# Designing a nanobody against a DUF1795 domain

The target is a DUF1795 domain-containing protein from Planctomycetia.

Target sequence: MNSPILSPLQLGDGDLFGMALLEPGLTSDLSTWTVTIHKHGLLTQTVLVRQPPRYDDQLVVLRQSVPRERIDGLKQIVLEEDLLTFGAFPTLYATDQEQTRLVIHLFGQRVTIDAYGPYFTVECGGSDEDKAKARRYCRLWEAILELTPFTPYGGLR

Starting nanobody, numbered sequentially along the chain: DVQLVESGGGLVHPGGSLRLSCAASGRTSILYIMGWFRQAPGKDREFVAAIRLRVGSTYYADSVQGRFTISRDNDKNSVYLQMNSLKPEDTAVYYCAAADDIGPVYDEDNYDYWGRGTQVTVSS

All structures and binding outcomes here are computed, not measured.

## 1. P104E

Binder P104, in CDR3, rests against E123 on a target helix. What happens when it becomes glutamate?

Result: Predicted affinity is essentially unchanged. E104 forms a salt bridge with target K131 but sits near the like charge of E123, and the two effects may cancel. The starting design remains the template, the best design so far, on which the next mutant is built.

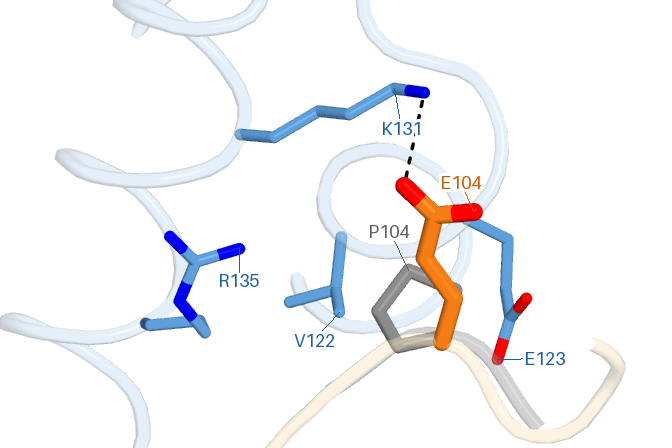
P104E with target V122, E123, K131 and R135; close-ups show the old side chain in gray, the new one in orange and target residues in blue. Each close-up shows one of several predicted models, with close polar atoms joined by dashes; the discussion ignores those that don't recur across predictions.

## 2. G103P

Binder G103, in CDR3, only grazes target V122, E123 and R135. How does a rigid proline fare here?

Result: The mutant scores level with the template, which stays. P103 still only brushes V122 and E123, so the ring seems to add little packing.

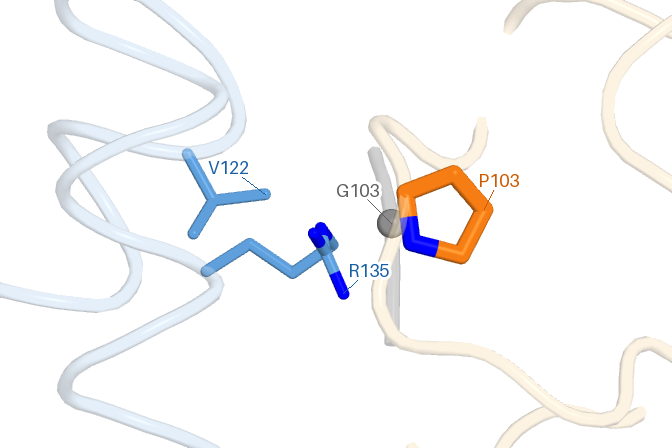
G103P with target V122 and R135.

## 3. Y32W and I102D

Binder Y32, in CDR1, lies against target E142, while I102, in CDR3, nestles among target V122, C138, R139 and E142. What if they become tryptophan and aspartate?

Result: The pair is far less likely to bind, by the model, and is dropped. No reliable binding pose emerges. Aspartate may be repelled by E142, or tryptophan may crowd the interface, but this mutant cannot separate the two.

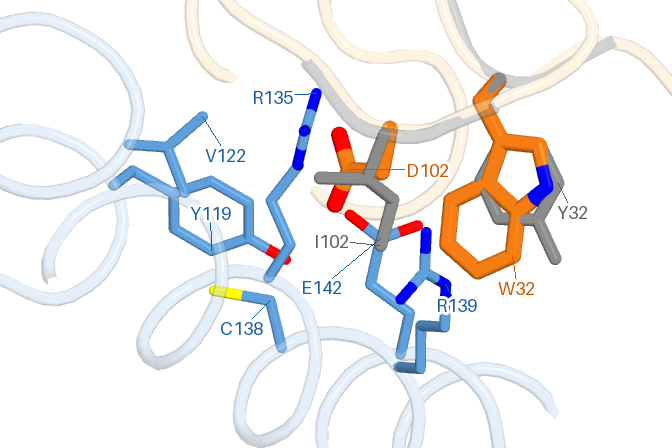
Y32W and I102D, overlaid on the template's pose, with target Y119, V122, R135, C138, R139 and E142.

## 4. R54Y

Binder R54, in CDR2, forms a salt bridge with E146 on a target helix. What does tyrosine do in its place?

Result: Predicted affinity decreases sharply, and R54 stays for now. The model cannot place the mutant with confidence. Tyrosine gives up the charge pair, and its broad, stiff ring may fit poorly against the helix.

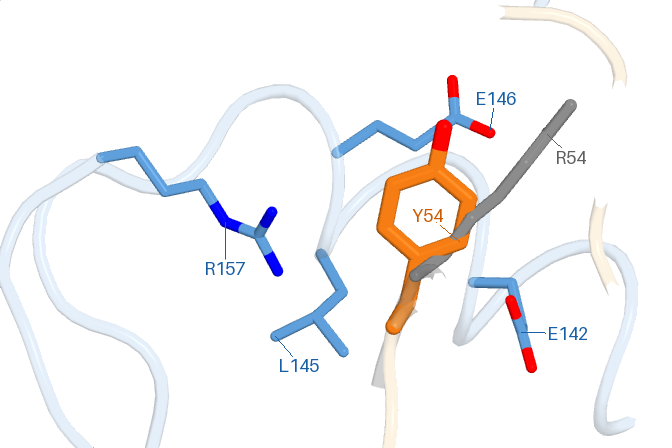
R54Y with target E142, L145, E146 and R157.

## 5. Y59S

Binder Y59, in CDR2, touches target Y119 and E123 only lightly. What follows from shrinking it to serine?

Result: The substitution is predicted to destabilize the complex and is discarded. S59 makes no lasting contact with the target. Even light contact from the ring may count, or tyrosine may support neighboring binder residues.

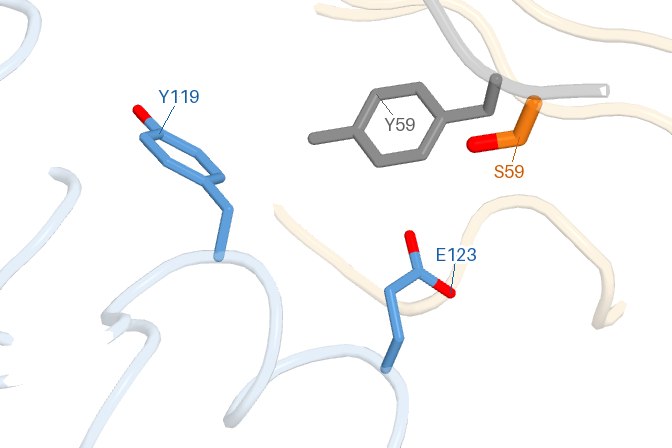
Y59S with target Y119 and E123.

## 6. S57L

Binder S57, in CDR2, has no consistent contact with the target. How does the larger, nonpolar leucine compare?

Result: The mutant scores above the template and replaces it. L57 reaches target Y119, probably burying aromatic surface that serine was too short to cover.

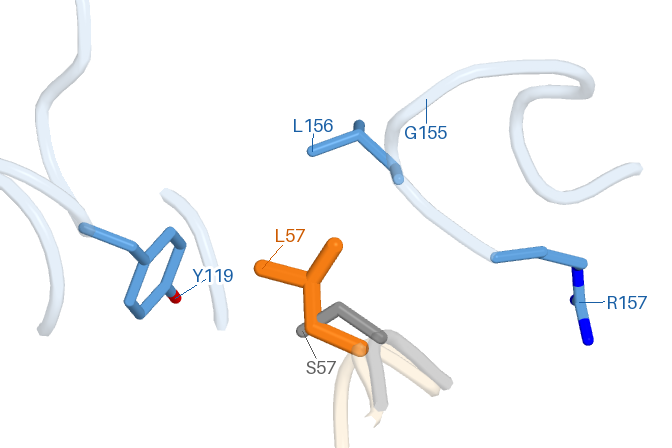
S57L with target Y119, G155, L156 and R157.

## 7. R54I

Binder R54 both leans on target E146 and pairs with its charge. What is the effect of isoleucine?

Result: Predicted affinity increases, and this mutant becomes the template. I54 packs against target E142 and E146, and a backbone hydrogen bond links it to target R157. Glutamates have nonpolar stems, and a compact side chain fitted against them may be worth more than the salt bridge. That suggests tyrosine's problem was shape more than lost charge.

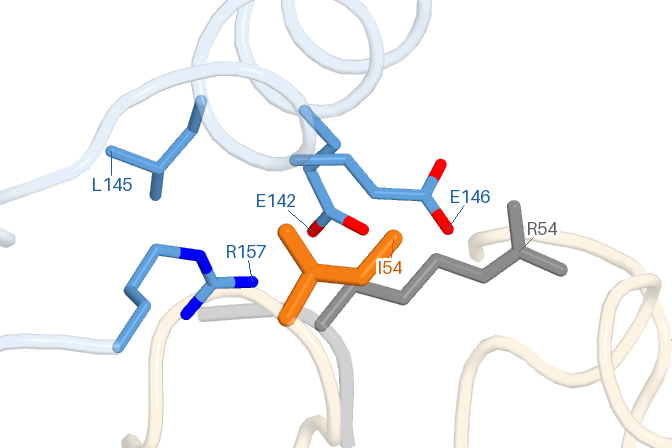
R54I with target E142, L145, E146 and R157.

## 8. I102Y

In this template, binder I102 sits against target R135, C138, R139 and E142. What happens with tyrosine there?

Result: The predicted effect is strongly negative, so I102 is retained. No dependable pose is found. These target residues line one face of a helix, and the space between them is probably too tight for the ring.

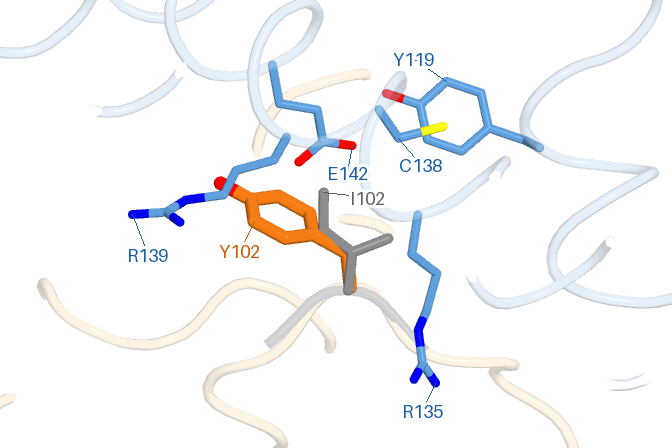
I102Y with target Y119, R135, C138, R139 and E142.

## 9. Y32T and L57F

Binder Y32 now just skims target E142, while L57 contacts target Y119 and Y153. How do threonine and phenylalanine fare together?

Result: The pair is predicted to stabilize the complex, and both substitutions enter the template. T32 remains marginal, and F57 meets the same two tyrosines. Elsewhere, binder D101 switches its salt bridge from target R139 to R135, and binder V55 loses contact with target E142 and L145. An aromatic ring may suit the tyrosines better than leucine does, but neither substitution is tested alone.

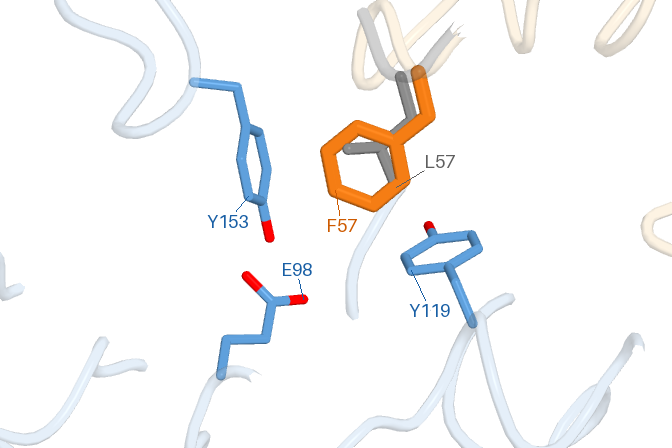
L57F with target E98, Y119 and Y153.

## 10. V55I and P104Y

Binder V55, in CDR2, presses against target Y119 and Y153, and P104 lightly touches target V122 and E123. What comes of enlarging both?

Result: The mutant scores far below the template and is set aside. I55 keeps both tyrosine contacts and Y104 lies against E123. However, binder D101 loses its salt bridge to target R135, and binder Y106 loses contact with E123. Added bulk may displace CDR3, though either substitution could be responsible.

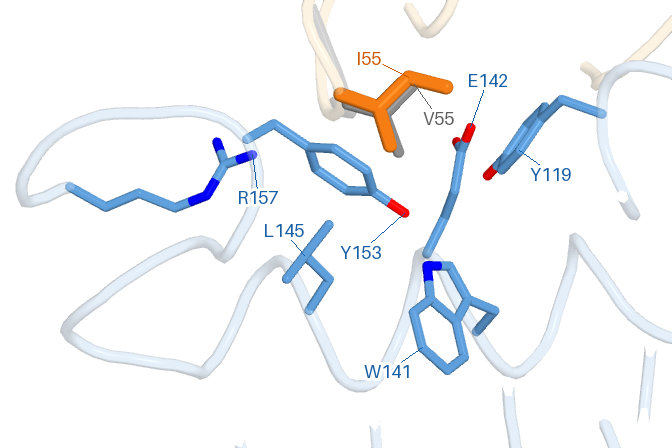
V55I with target Y119, W141, E142, L145, Y153 and R157.

## 11. R52V

Binder R52, in CDR2, lies along target Y119 and forms a salt bridge with target E123. How does valine compare?

Result: By the model, this mutant is much less likely to bind, and R52 stays. No convincing pose is obtained. Arginine offers both a long surface for the ring and a positive tip for the glutamate, and valine probably replaces neither.

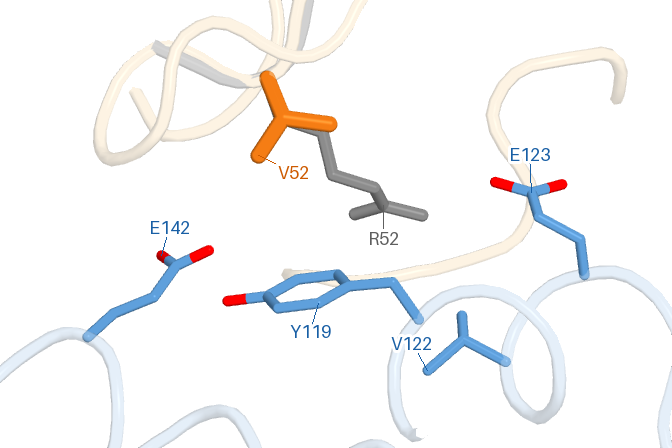
R52V, overlaid on the template's pose, with target Y119, V122, E123 and E142.

## 12. G103D and P104V

Binder G103 and P104 both graze target V122 and E123, and G103 also brushes target R135. What if they become aspartate and valine?

Result: The pair is predicted to destabilize the complex severely and is not kept. The pose becomes uncertain, so contacts cannot explain the loss. Each position tolerated a different substitution earlier, but changing both may reshape CDR3, or aspartate may be repelled by E123.

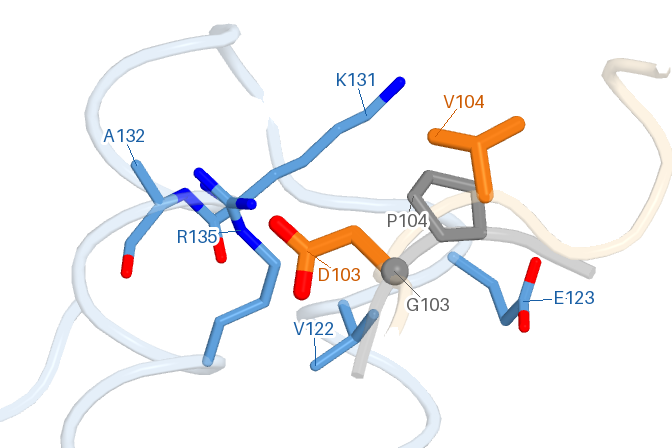
G103D and P104V, overlaid on the template's pose, with target V122, E123, K131, A132 and R135.

## 13. I54N

Binder I54 now lies against target E142, L145 and E146. What does asparagine, similar in size but polar, do here?

Result: Predicted affinity decreases, leaving the template unchanged. N54 contacts E142 and hydrogen-bonds to it, but loses L145 and E146. The new bond apparently does not repay the lost nonpolar packing.

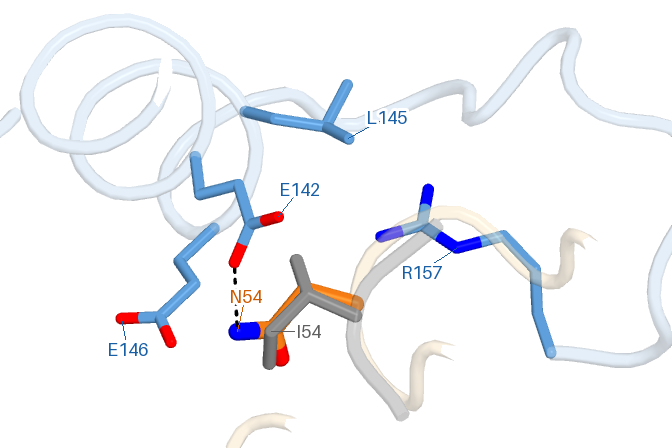
I54N with target E142, L145, E146 and R157.

## 14. I54R

Two of binder I54's three partners, target E142 and E146, are acidic. How does restoring arginine play out in this template?

Result: The predicted effect is negative, and isoleucine stays. R54 forms salt bridges with both glutamates but misses target L145. Surface charge pairs compete with water, which may explain why compact nonpolar packing comes out ahead again.

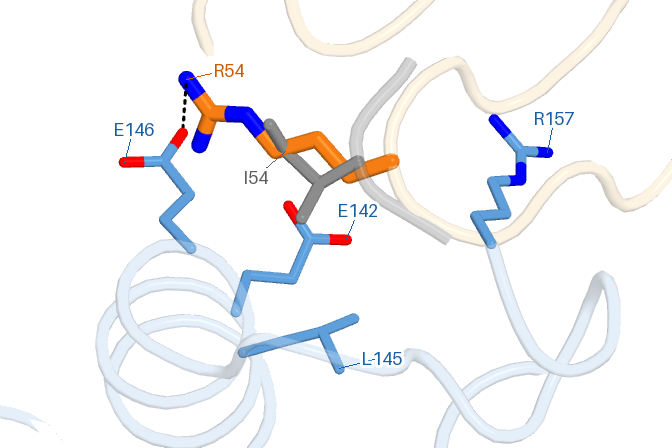
I54R with target E142, L145, E146 and R157.

## 15. F57Y

Binder F57 rests on target Y119 and Y153. What does adding a hydroxyl to its ring change?

Result: The mutant is about equally likely to bind, by the model, and the template keeps F57. Y57 preserves both contacts and adds a hydrogen bond to E98 in a target loop. That bond may merely replace those the groups would make with water.

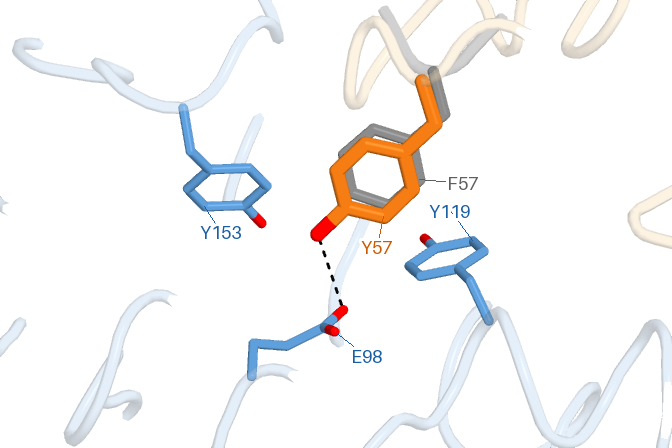
F57Y with target E98, Y119 and Y153.

## 16. V105R

Binder V105, in CDR3, touches target E123 and makes a backbone hydrogen bond to it. What happens with a positive side chain here?

Result: The mutant scores below the template and is dropped. R105 keeps both interactions and adds a salt bridge to E123. Binder I102 gains contact with target V122, but binder Y106 loses E123. Since binder R52 already pairs with that glutamate, a second arginine may add little while displacing Y106.

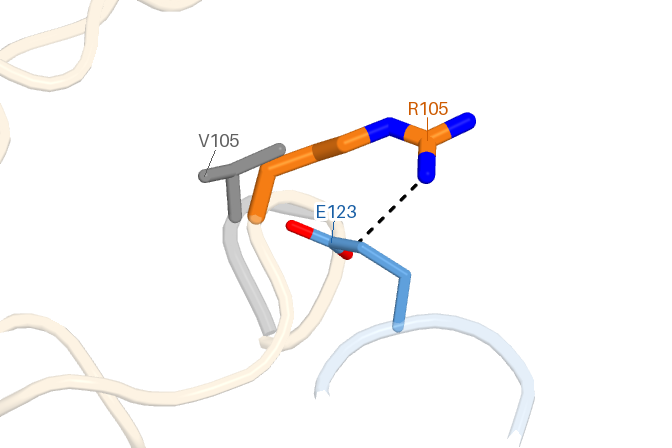
V105R with target E123.

## 17. F57I and V105I

Binder F57 spans target Y119 and Y153, while V105 holds target E123 through packing and a backbone hydrogen bond. How does isoleucine fare at both positions?

Result: Predicted affinity falls, and neither substitution is carried forward. I105 keeps valine's contacts, but I57 reaches only Y119, and binder D101 loses its salt bridge with target R135. The missing Y153 contact is a plausible cause, although the substitutions are not tested separately.

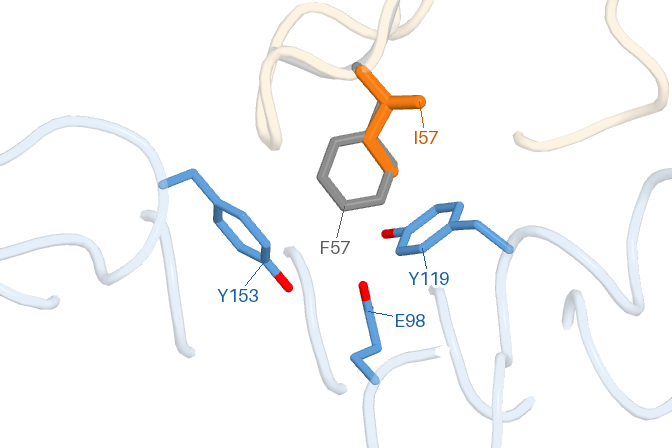
F57I with target E98, Y119 and Y153.

## 18. I102N

Binder I102 fits against target C138, R139 and E142. What is the effect of asparagine?

Result: The substitution is predicted to destabilize the complex, so the template stands. N102 retains only C138. Together with I102Y, this suggests that the site needs both moderate size and nonpolar character.

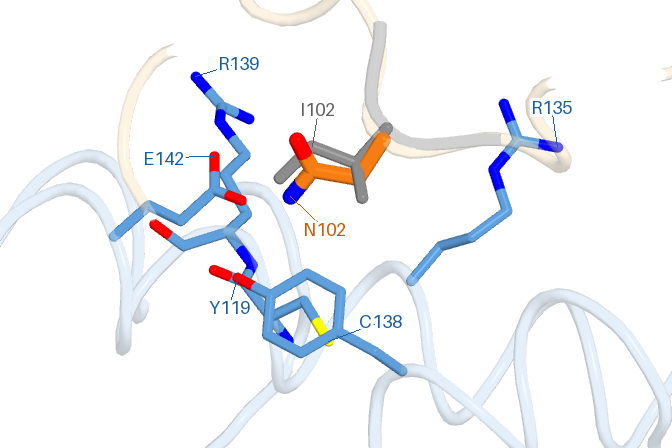
I102N with target Y119, R135, C138, R139 and E142.

## The best design

The best design is mutant 9, which differs from the start by Y32T, R54I and S57F. It scores far above the starting nanobody, and its interface is predicted with confidence.

Final sequence: DVQLVESGGGLVHPGGSLRLSCAASGRTSILTIMGWFRQAPGKDREFVAAIRLIVGFTYYADSVQGRFTISRDNDKNSVYLQMNSLKPEDTAVYYCAAADDIGPVYDEDNYDYWGRGTQVTVSS

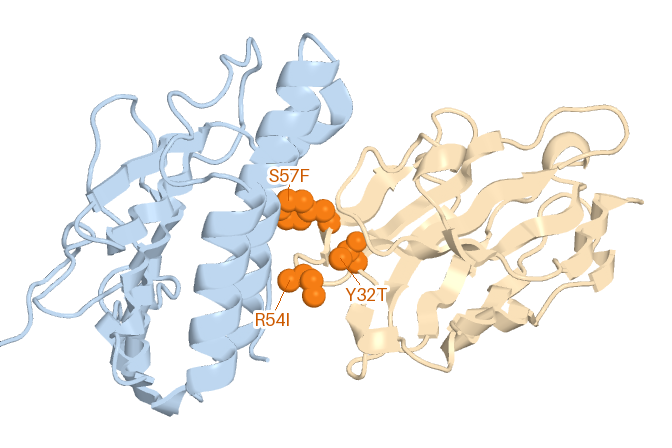
The whole final complex, with the target pale blue, the binder pale orange and the side chains that differ from the start as orange spheres.

## What this target wants from a binder

The predictions favor compact nonpolar side chains against the target's helical surface: binder I54 on target E142, L145 and E146, and binder I102 on target C138, R139 and E142. They also favor covering target Y119 and Y153 with binder V55 and an aromatic residue at 57, where phenylalanine and tyrosine do about equally well.

Target E123 anchors the polar side of the modelled interface. It takes a salt bridge from binder R52, which also lies on Y119, a backbone hydrogen bond from V105, and packing from Y59 and Y106. Binder D101 adds a salt bridge to target R135.

The predictions disfavor tyrosine or asparagine at binder positions 54 and 102, shortening R52 or Y59, and arginine at 54 or 105. Positions 103 and 104 each tolerate the single substitution tried, but both paired mutants involving them fare much worse. On this surface, the model generally favors a close nonpolar fit over extra salt bridges or side-chain hydrogen bonds.